Mutating a nanobody against an activator of HSP90 ATPase

The target was the Activator of HSP90 ATPase from Sphingobium cloacae, or possibly one domain of it, and the binder was a 126-residue nanobody. All structures and binding effects here are model predictions and should not be taken as experimental results.

Target sequence: MECKVVKLDLCPGGGFETRMREDGGEFRPHVEGCFLEILPEARLVFTTVLTEGWRPAEPWLALTAIITFEAEGGGTRYSARVLHRNAADSKKHEDMGFQEGWGTAIDQLAAFVGRSS

Starting nanobody: QVQLQESGGGLVQAGGSLTLSCAVSGLTLNKYVVGWFRQAPGKEREFVAAIILSVGTTYYTDSVKGRFTISRDNAKNTVFLQMNSLKPEDTAVYYCAAMPLPFAYGPPTEERFEYWGQGTQVTVSS

Computed backbone of the complex, before any changes:
Amino acid sequence: MECKVVKLDLCPGGGFETRMREDGGEFRPHVEGCFLEILPEARLVFTTVLTEGWRPAEPWLALTAIITFEAEGGGTRYSARVLHRNAADSKKHEDMGFQEGWGTAIDQLAAFVGRSS
Amino acid sequence: QVQLQESGGGLVQAGGSLTLSCAVSGLTLNKYVVGWFRQAPGKEREFVAAIILSVGTTYYTDSVKGRFTISRDNAKNTVFLQMNSLKPEDTAVYYCAAMPLPFAYGPPTEERFEYWGQGTQVTVSS
Repeated sequence: MECKVVKLDLCPGGGFETRMREDGGEFRPHVEGCFLEILPEARLVFTTVLTEGWRPAEPWLALTAIITFEAEGGGTRYSARVLHRNAADSKKHEDMGFQEGWGTAIDQLAAFVGRSS
Repeated sequence: QVQLQESGGGLVQAGGSLTLSCAVSGLTLNKYVVGWFRQAPGKEREFVAAIILSVGTTYYTDSVKGRFTISRDNAKNTVFLQMNSLKPEDTAVYYCAAMPLPFAYGPPTEERFEYWGQGTQVTVSS
């Protein structure tokens, strides 16, 4: 699996869009959404229920992610907290294997934020 | 080599039932979502239903909830679409399709589904 960030507007209301492919395949839509909060070197908040410019969306999985950054030994450590509407949506995300699926996207986002700080 | 092959289409009277089957080969089941799309004459292809093959969680478009049921047979690598209480507006070519799980965050659009069957015609007469 290869993940590519195609939009990264690091501001409230800014779009975040990724595409992914299997090896040798075509890049296809992956994550789409909107930033709610940008605190440099500290925290990003992102949701799938809005798209660029605060426009309402209809995601297959509605969520808000809170990504926190801390300095650690000359680098940056991040953590992510994912909020779902209810237990049923949390179960859907768990069924999708969200720990593996989110890892690539969050790592790329953290790398962008670390470089711009 | 991934193969998706639909069967079970045909002509049925309004109020009747049909079961569609999709035989799936060449995929690692626990890494995919299998779904059904349909395309009526002169319309865009639309999402109908999907199932996560590993755990059996299902999803439906609103217009078929309560009438259609998607299921799988773990031993036979087959996905079924049971269509009950059929209406003339259900007339379409029905397609089986597969999407890798990491793509399941956004709407189940055609672009997210990588593999497609050839389609089977369902005609519902009044």

Numbering runs sequentially along each chain rather than following an antibody scheme. The target's site combined strand residues (M20, R28 to E32, L63), loops (M1, E22, D23, E58 to L61) and helical residues (K91 to H93, D95, M96, W102). The starting nanobody met it mainly through CDR3, with further contacts from CDR1 and CDR2. Each round mutated the incumbent, meaning the best design so far.

In round 1, predicted affinity improved with P102→E/F103→Y/G106→L, all in CDR3. E102 kept the proline's contacts with target M1 and M20 and its backbone hydrogen bond to H30. Y103 stayed against target M20, R28 and P29, adding a hydrogen bond to the M20 backbone. L106 lay against target P29, H30 and E32, where glycine had only grazed the surface. The extra packing and hydrogen bond plausibly outweighed a lost salt bridge between binder E111 and target R19. All three mutations were carried forward.

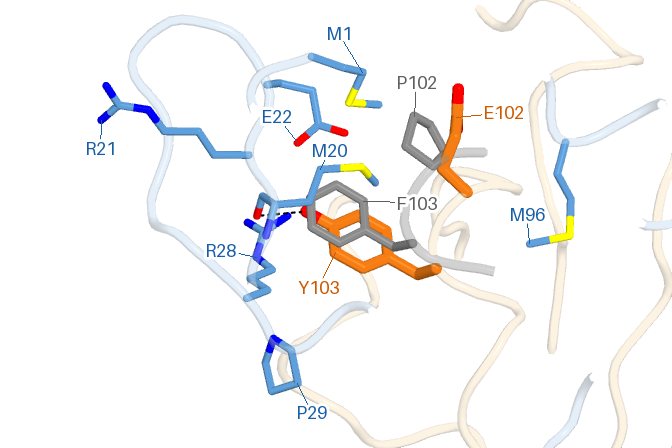
F103→Y and P102→E near target M1, M20, R28 and P29, with old side chains gray, new ones orange and target residues blue. Only one of the repeated predictions is pictured each time, with dashes for its possible hydrogen bonds; only those that persist from model to model count as bonds in the text.

After Y59→F/E102→S/L106→F in round 2, the binder was predicted to hold on far more loosely than the incumbent. Y59, in CDR2, had touched target W60 and hydrogen-bonded to K92. The mutations removed its hydroxyl, shortened the side chain beside target M1 and M20, and put a rigid ring beside H30 and E32. No reliable complex emerged, so the cause stayed unclear.

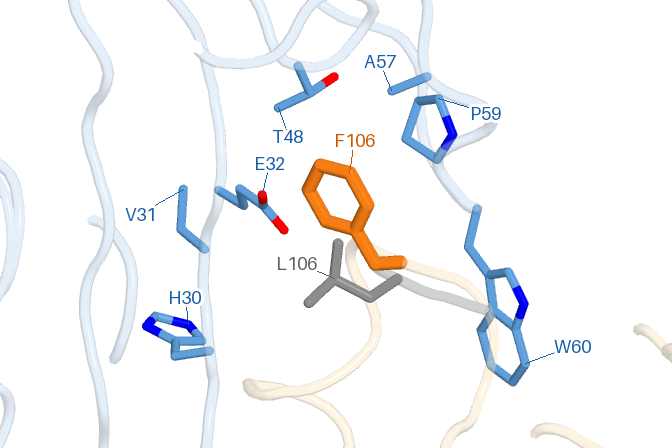
L106→F with target H30, V31, E32 and W60.

Round 3's S54→I/Y105→S variant showed much poorer predicted binding and could not be placed with confidence. S54, in CDR2, had only brushed target D95. Y105, in CDR3, had nestled among target H30, V31, L61, L63, H93 and M96, hydrogen-bonding to H93 and W102. Serine could hardly fill that space, making it the likelier culprit, though the two mutations were not separated.

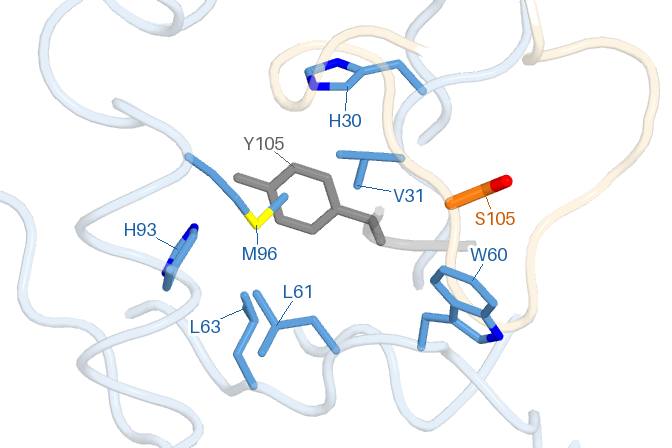
Y105→S overlaid on the earlier design's pose, with target V31, L61, L63, H93 and M96.

In round 4, P100→F/P108→M in CDR3 strongly disfavored binding in the model, leaving no trustworthy pose. P100 had rested against target M1, and P108 against W60. Proline restricts the backbone, so replacing both may have loosened the loop's shape.

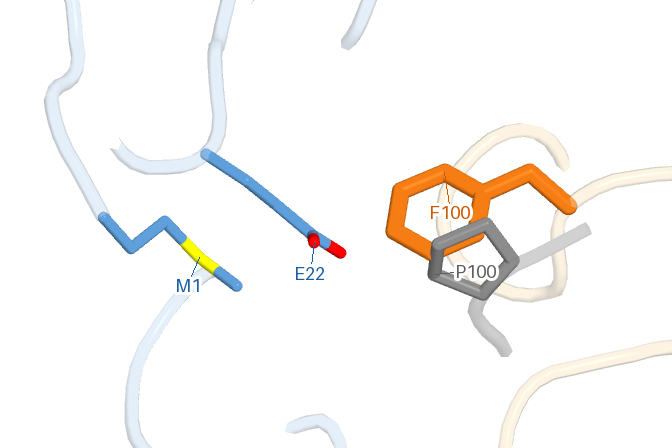
P100→F beside target M1 and E22.

Predicted affinity was severely compromised by round 5's Y105→L/L106→G, again without a dependable complex. Leucine could not make Y105's hydrogen bonds to target H93 and W102, and glycine left no side chain to cover P29, H30 and E32. Both losses could have contributed.

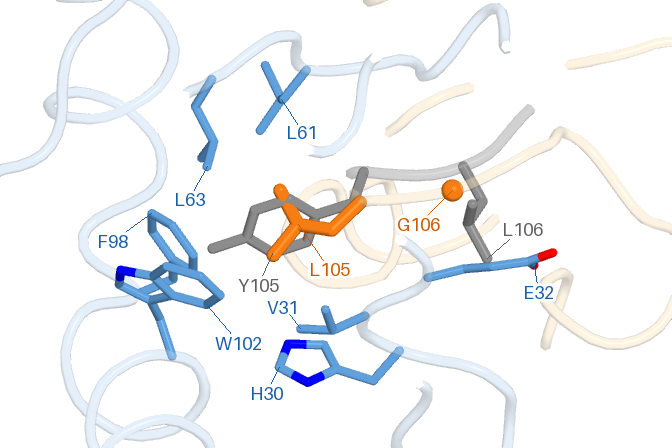
Y105→L and L106→G with target H30, V31, E32, L61 and W102.

With A50→S/R112→Y in round 6, the modelled grip was far looser than the incumbent's, and the binder's placement was uncertain. A50, in CDR2, had touched target W60, and R112, in CDR3, had touched P29. Serine added polarity beside an aromatic ring while tyrosine removed a charge, but such modest contacts did not readily explain so large a drop.

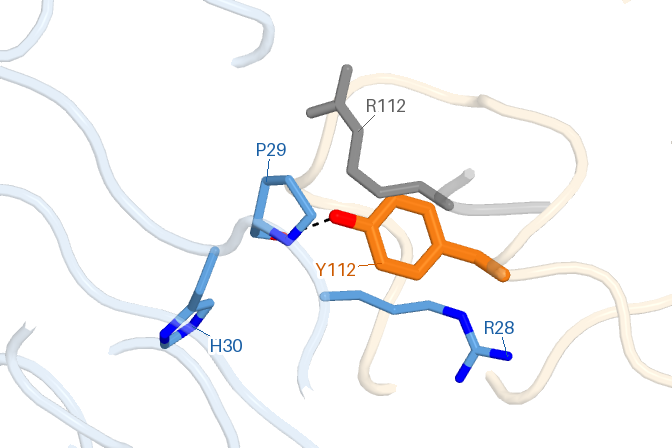
R112→Y near target R28, P29 and H30.

The Y105→I variant of round 7 showed poorer predicted binding. Isoleucine kept the backbone hydrogen bonds with target W60 and L61 and still touched V31, L61 and M96. However, it lost contact with H30, L63 and H93, along with the hydrogen bonds to H93 and W102. This single mutation suggested that the pocket rewarded tyrosine's reach and polar tip beyond simple hydrophobicity.

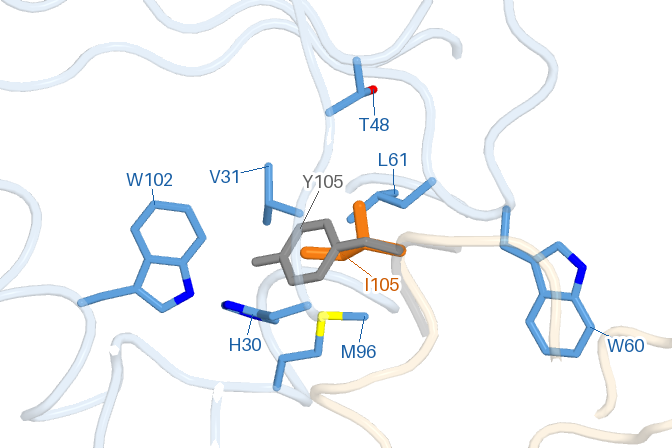
Y105→I among target H30, V31, L61, M96 and W102.

In round 8, I52→T in CDR2 weighed heavily against predicted binding. I52 had leaned on target K92, and the threonine variant yielded no convincing complex. Threonine is also branched, but smaller and more polar. It may have covered the lysine's aliphatic stem poorly or supported the neighboring loops less well, since one lost contact seemed too little to explain the effect.

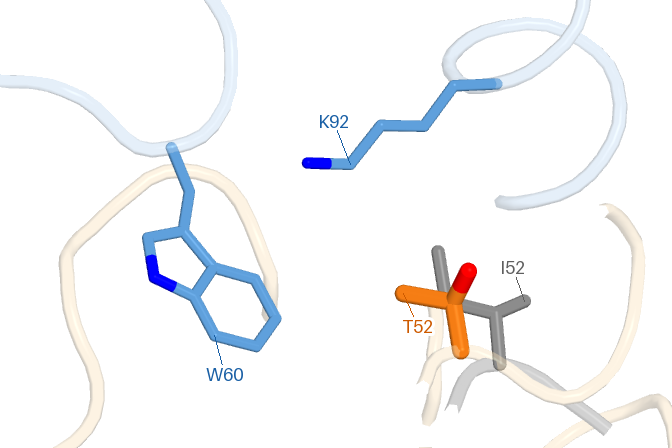
I52→T next to target W60 and K92.

Computed affinity fell sharply with round 9's P107→I/E111→D, both in CDR3, and the pose became unreliable. P107 had sat against target P59 and W60, and E111 against P29. Isoleucine gave up proline's backbone constraint, while aspartate kept the charge with less reach. Either could have disturbed the fit.

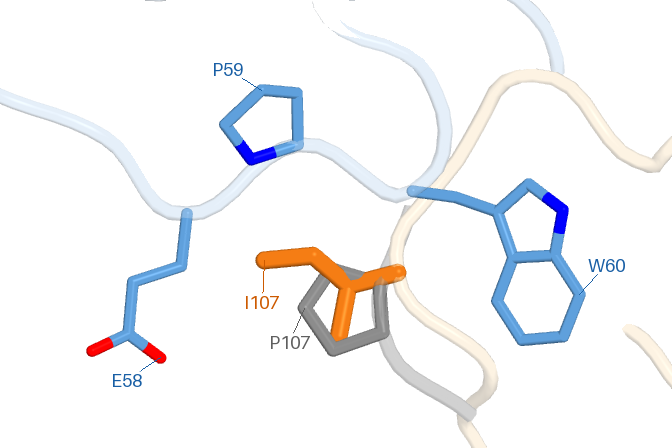
P107→I beside target E58, P59 and W60.

After L106→G/E114→R in round 10, the binder was expected to hold on more loosely than the incumbent. At the end of CDR3, R114 replaced a like-charge approach to target E22 with a salt bridge, and binder E111 regained its salt bridge to R19. But G106 made only glancing contacts where leucine had covered target P29, H30 and E32, and binder Y105 lost its backbone hydrogen bond with L61. The new charge pairs apparently did not make up for this.

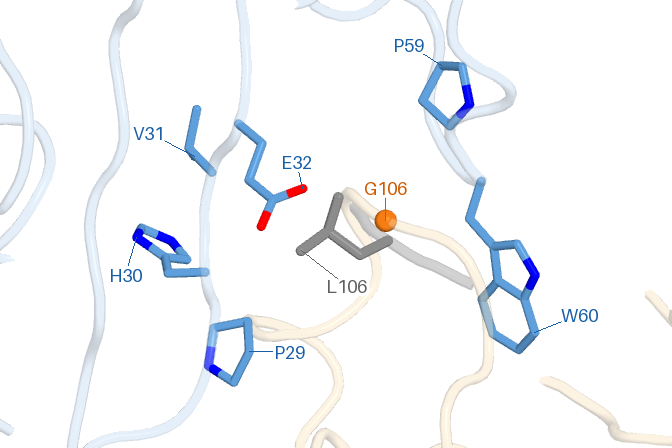
L106→G with target P29, H30, E32, P59 and W60.

Round 11's Y59→W/R112→L variant showed far poorer computed binding, with no credible placement. Tryptophan put a larger ring where Y59 had met target W60 and K92, and leucine removed the charge from the side chain next to P29. Crowding near W60 was one possibility, but neither mutation was tested alone.

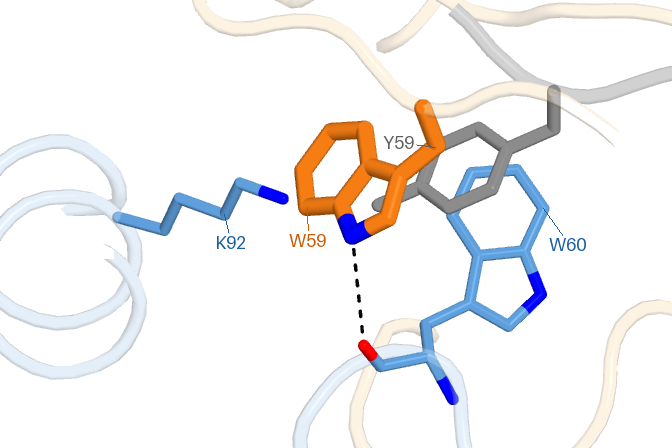
Y59→W beside target W60 and K92.

In round 12, Y105→N/R112→V in CDR3 strongly disfavored predicted binding, and the model settled on no firm pose. Asparagine can hydrogen-bond, but it was probably too short and polar to replace a ring among target V31, L61, L63 and M96. Valine's effect beside target P29 could not be separated out.

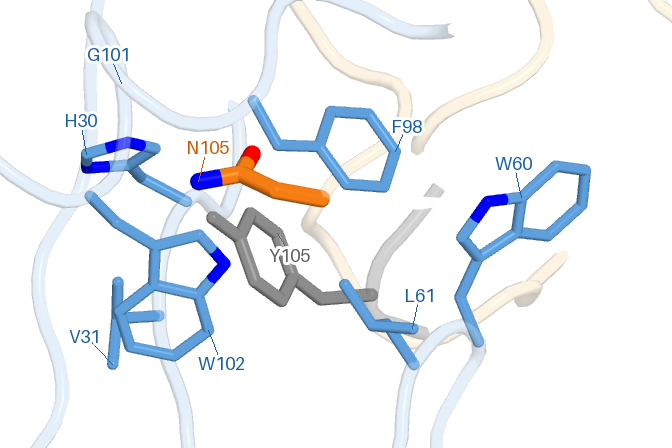
Y105→N among target H30, V31, L61 and W102.

Predicted affinity improved with E114→R alone in round 13, and this became the incumbent. The acid near target E22 was gone, and binder P100 regained contact with E22. Relief of repulsion was a reasonable inference, though an incomplete one, because R114 formed no salt bridge in this model and sat near the like-charged target R28. The result also pointed to L106→G as the harmful half of round 10.

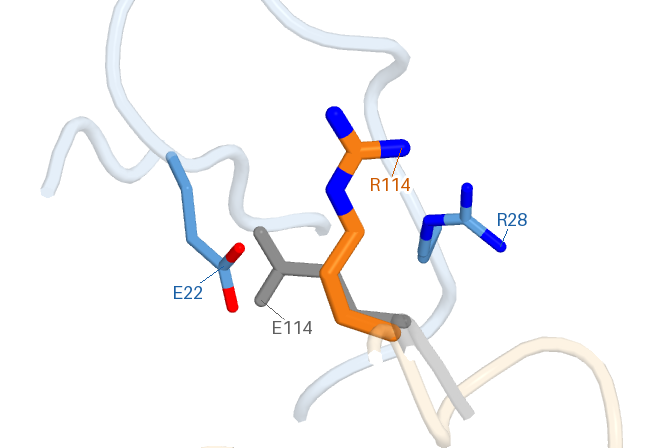
E114→R with target E22 and R28.

After V33→F/Y105→T/R112→Y in round 14, the predicted hold was far looser than the incumbent's, with no well-defined complex. V33, in CDR1, had touched target W60, where phenylalanine may have been too bulky. Threonine lacked the ring and reach that had let Y105 meet target L63 and H93, while R112 had been only marginally in contact. No single mutation could be blamed.

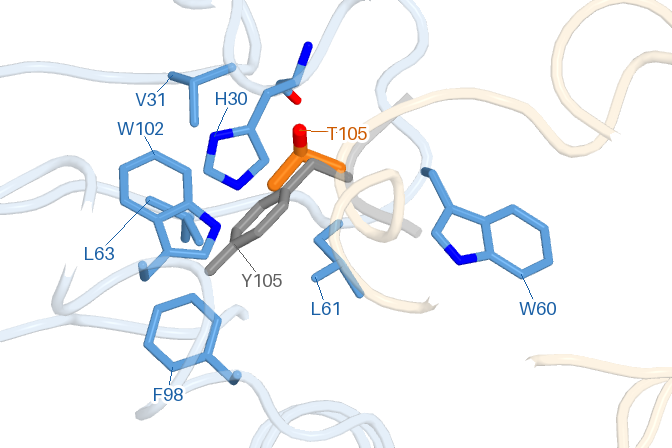
Y105→T among target H30, V31, L61, L63 and W102.

The A50→E/Y103→E variant of round 15 showed much poorer modelled binding and no dependable pose. A50 had touched target W60, while Y103 had lain against M20 and R28 and hydrogen-bonded to the M20 backbone. Both sites received a charged carboxylate, which is costly to shield from water, and nearby target R28 apparently offered no rescue.

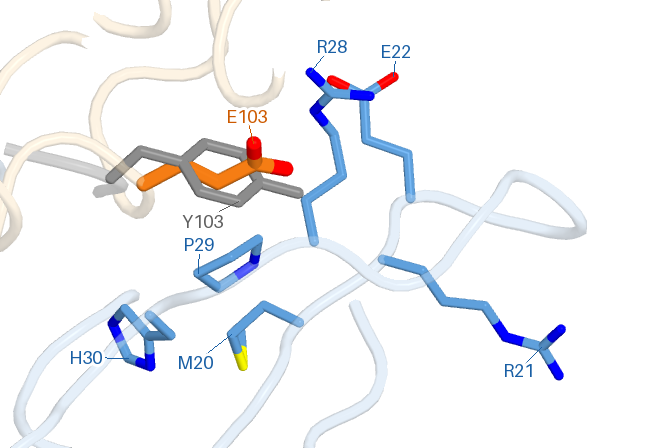
Y103→E near target M20, E22, R28 and P29.

In round 16, A104→D/P108→V in CDR3 was predicted to disfavor binding strongly, and the complex was too uncertain to interpret. A104 had fitted against target W60 and M96, with a backbone hydrogen bond to K92, and P108 had also touched W60. Aspartate probably suited that nonpolar spot badly, though losing the proline may have mattered too.

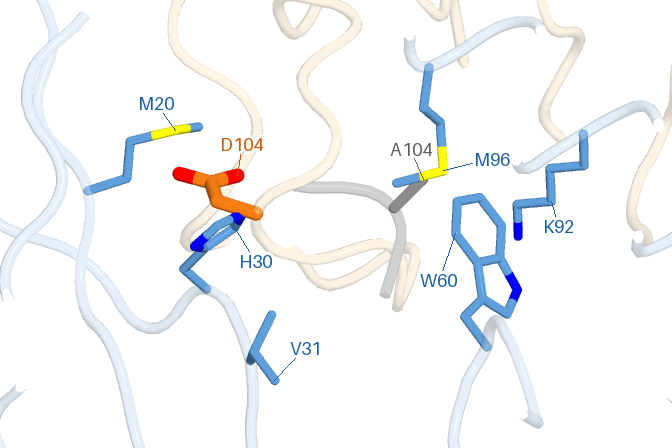
A104→D overlaid on the earlier design's pose, with target W60, K92 and M96.

Computed affinity improved with Y59→L/P100→R in round 17, and both mutations were kept. L59 still touched target W60 but gave up the hydrogen bond to K92. R100 met target M1 and E22 as proline had, now bringing a positive charge toward the acid. Binder E111 gained contact with target R28, while binder A50 and M99 lost theirs with W60. Charge complementarity might have helped, but the contacts did not clearly explain the gain or say which mutation supplied it.

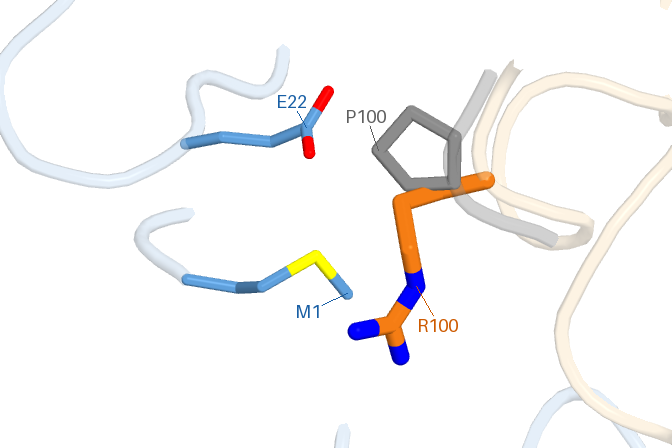
P100→R beside target M1 and E22.

After Y103→N in round 18, the binder was predicted to hold on far more loosely than the incumbent. Asparagine only skimmed target M20 and R28 and lost the hydrogen bond to the M20 backbone. Binder I52 and A104 also lost their contacts with target K92, and a new hydrogen bond from binder Y32 to target E22 did not compensate. The ring seemed to help seat the wider interface.

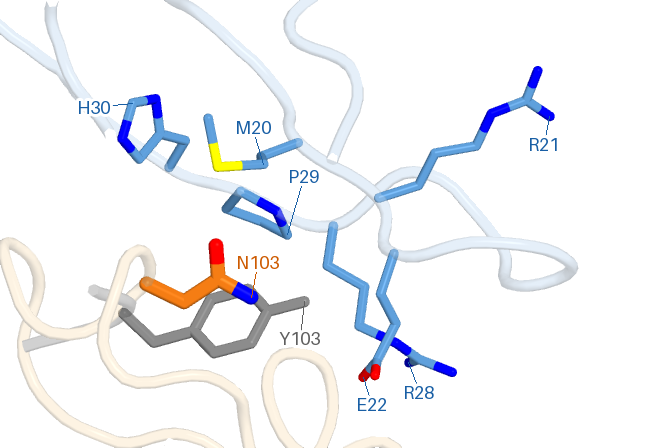
Y103→N near target M20, E22, R28 and P29.

The best design overall came from round 17 and carried Y59→L/P100→R/P102→E/F103→Y/G106→L/E114→R. It was predicted to bind far better than the starting nanobody, with a confidently modelled interface in which R114 formed salt bridges with target E22 and D23.

Final nanobody: QVQLQESGGGLVQAGGSLTLSCAVSGLTLNKYVVGWFRQAPGKEREFVAAIILSVGTTLYTDSVKGRFTISRDNAKNTVFLQMNSLKPEDTAVYYCAAMRLEYAYLPPTEERFRYWGQGTQVTVSS

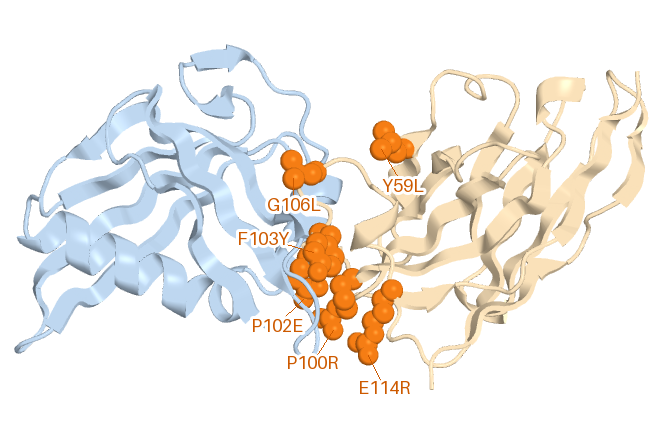
The whole final complex, with the target pale blue, the binder pale orange and side chains that differ from the start as orange spheres.

What the predictions favored was a CDR3 built around two tyrosines and a leucine. Binder Y105 filled the pocket of target V31, L61, L63 and M96 and hydrogen-bonded to H93 and W102. Y103 covered target M20 and R28, and L106 supplied nonpolar bulk against P29, H30 and E32. In CDR2, isoleucine was preferred to threonine at 52, beside target K92. Near target E22 and D23, arginine was favored over glutamate at binder position 114, and it was at least compatible at 100.

Around target W60, the best design used nonaromatic, nonpolar side chains at binder V33, L59, A104 and P108, and the hydrogen bond from position 59 was dispensable. The clearest things to avoid were smaller side chains at binder positions 103, 105 and 106 and a more polar one at 52. Acids or larger rings near target W60, and replacements of binder P107, P108 or R112, also accompanied large predicted losses, but only alongside other mutations, so those cautions were less certain.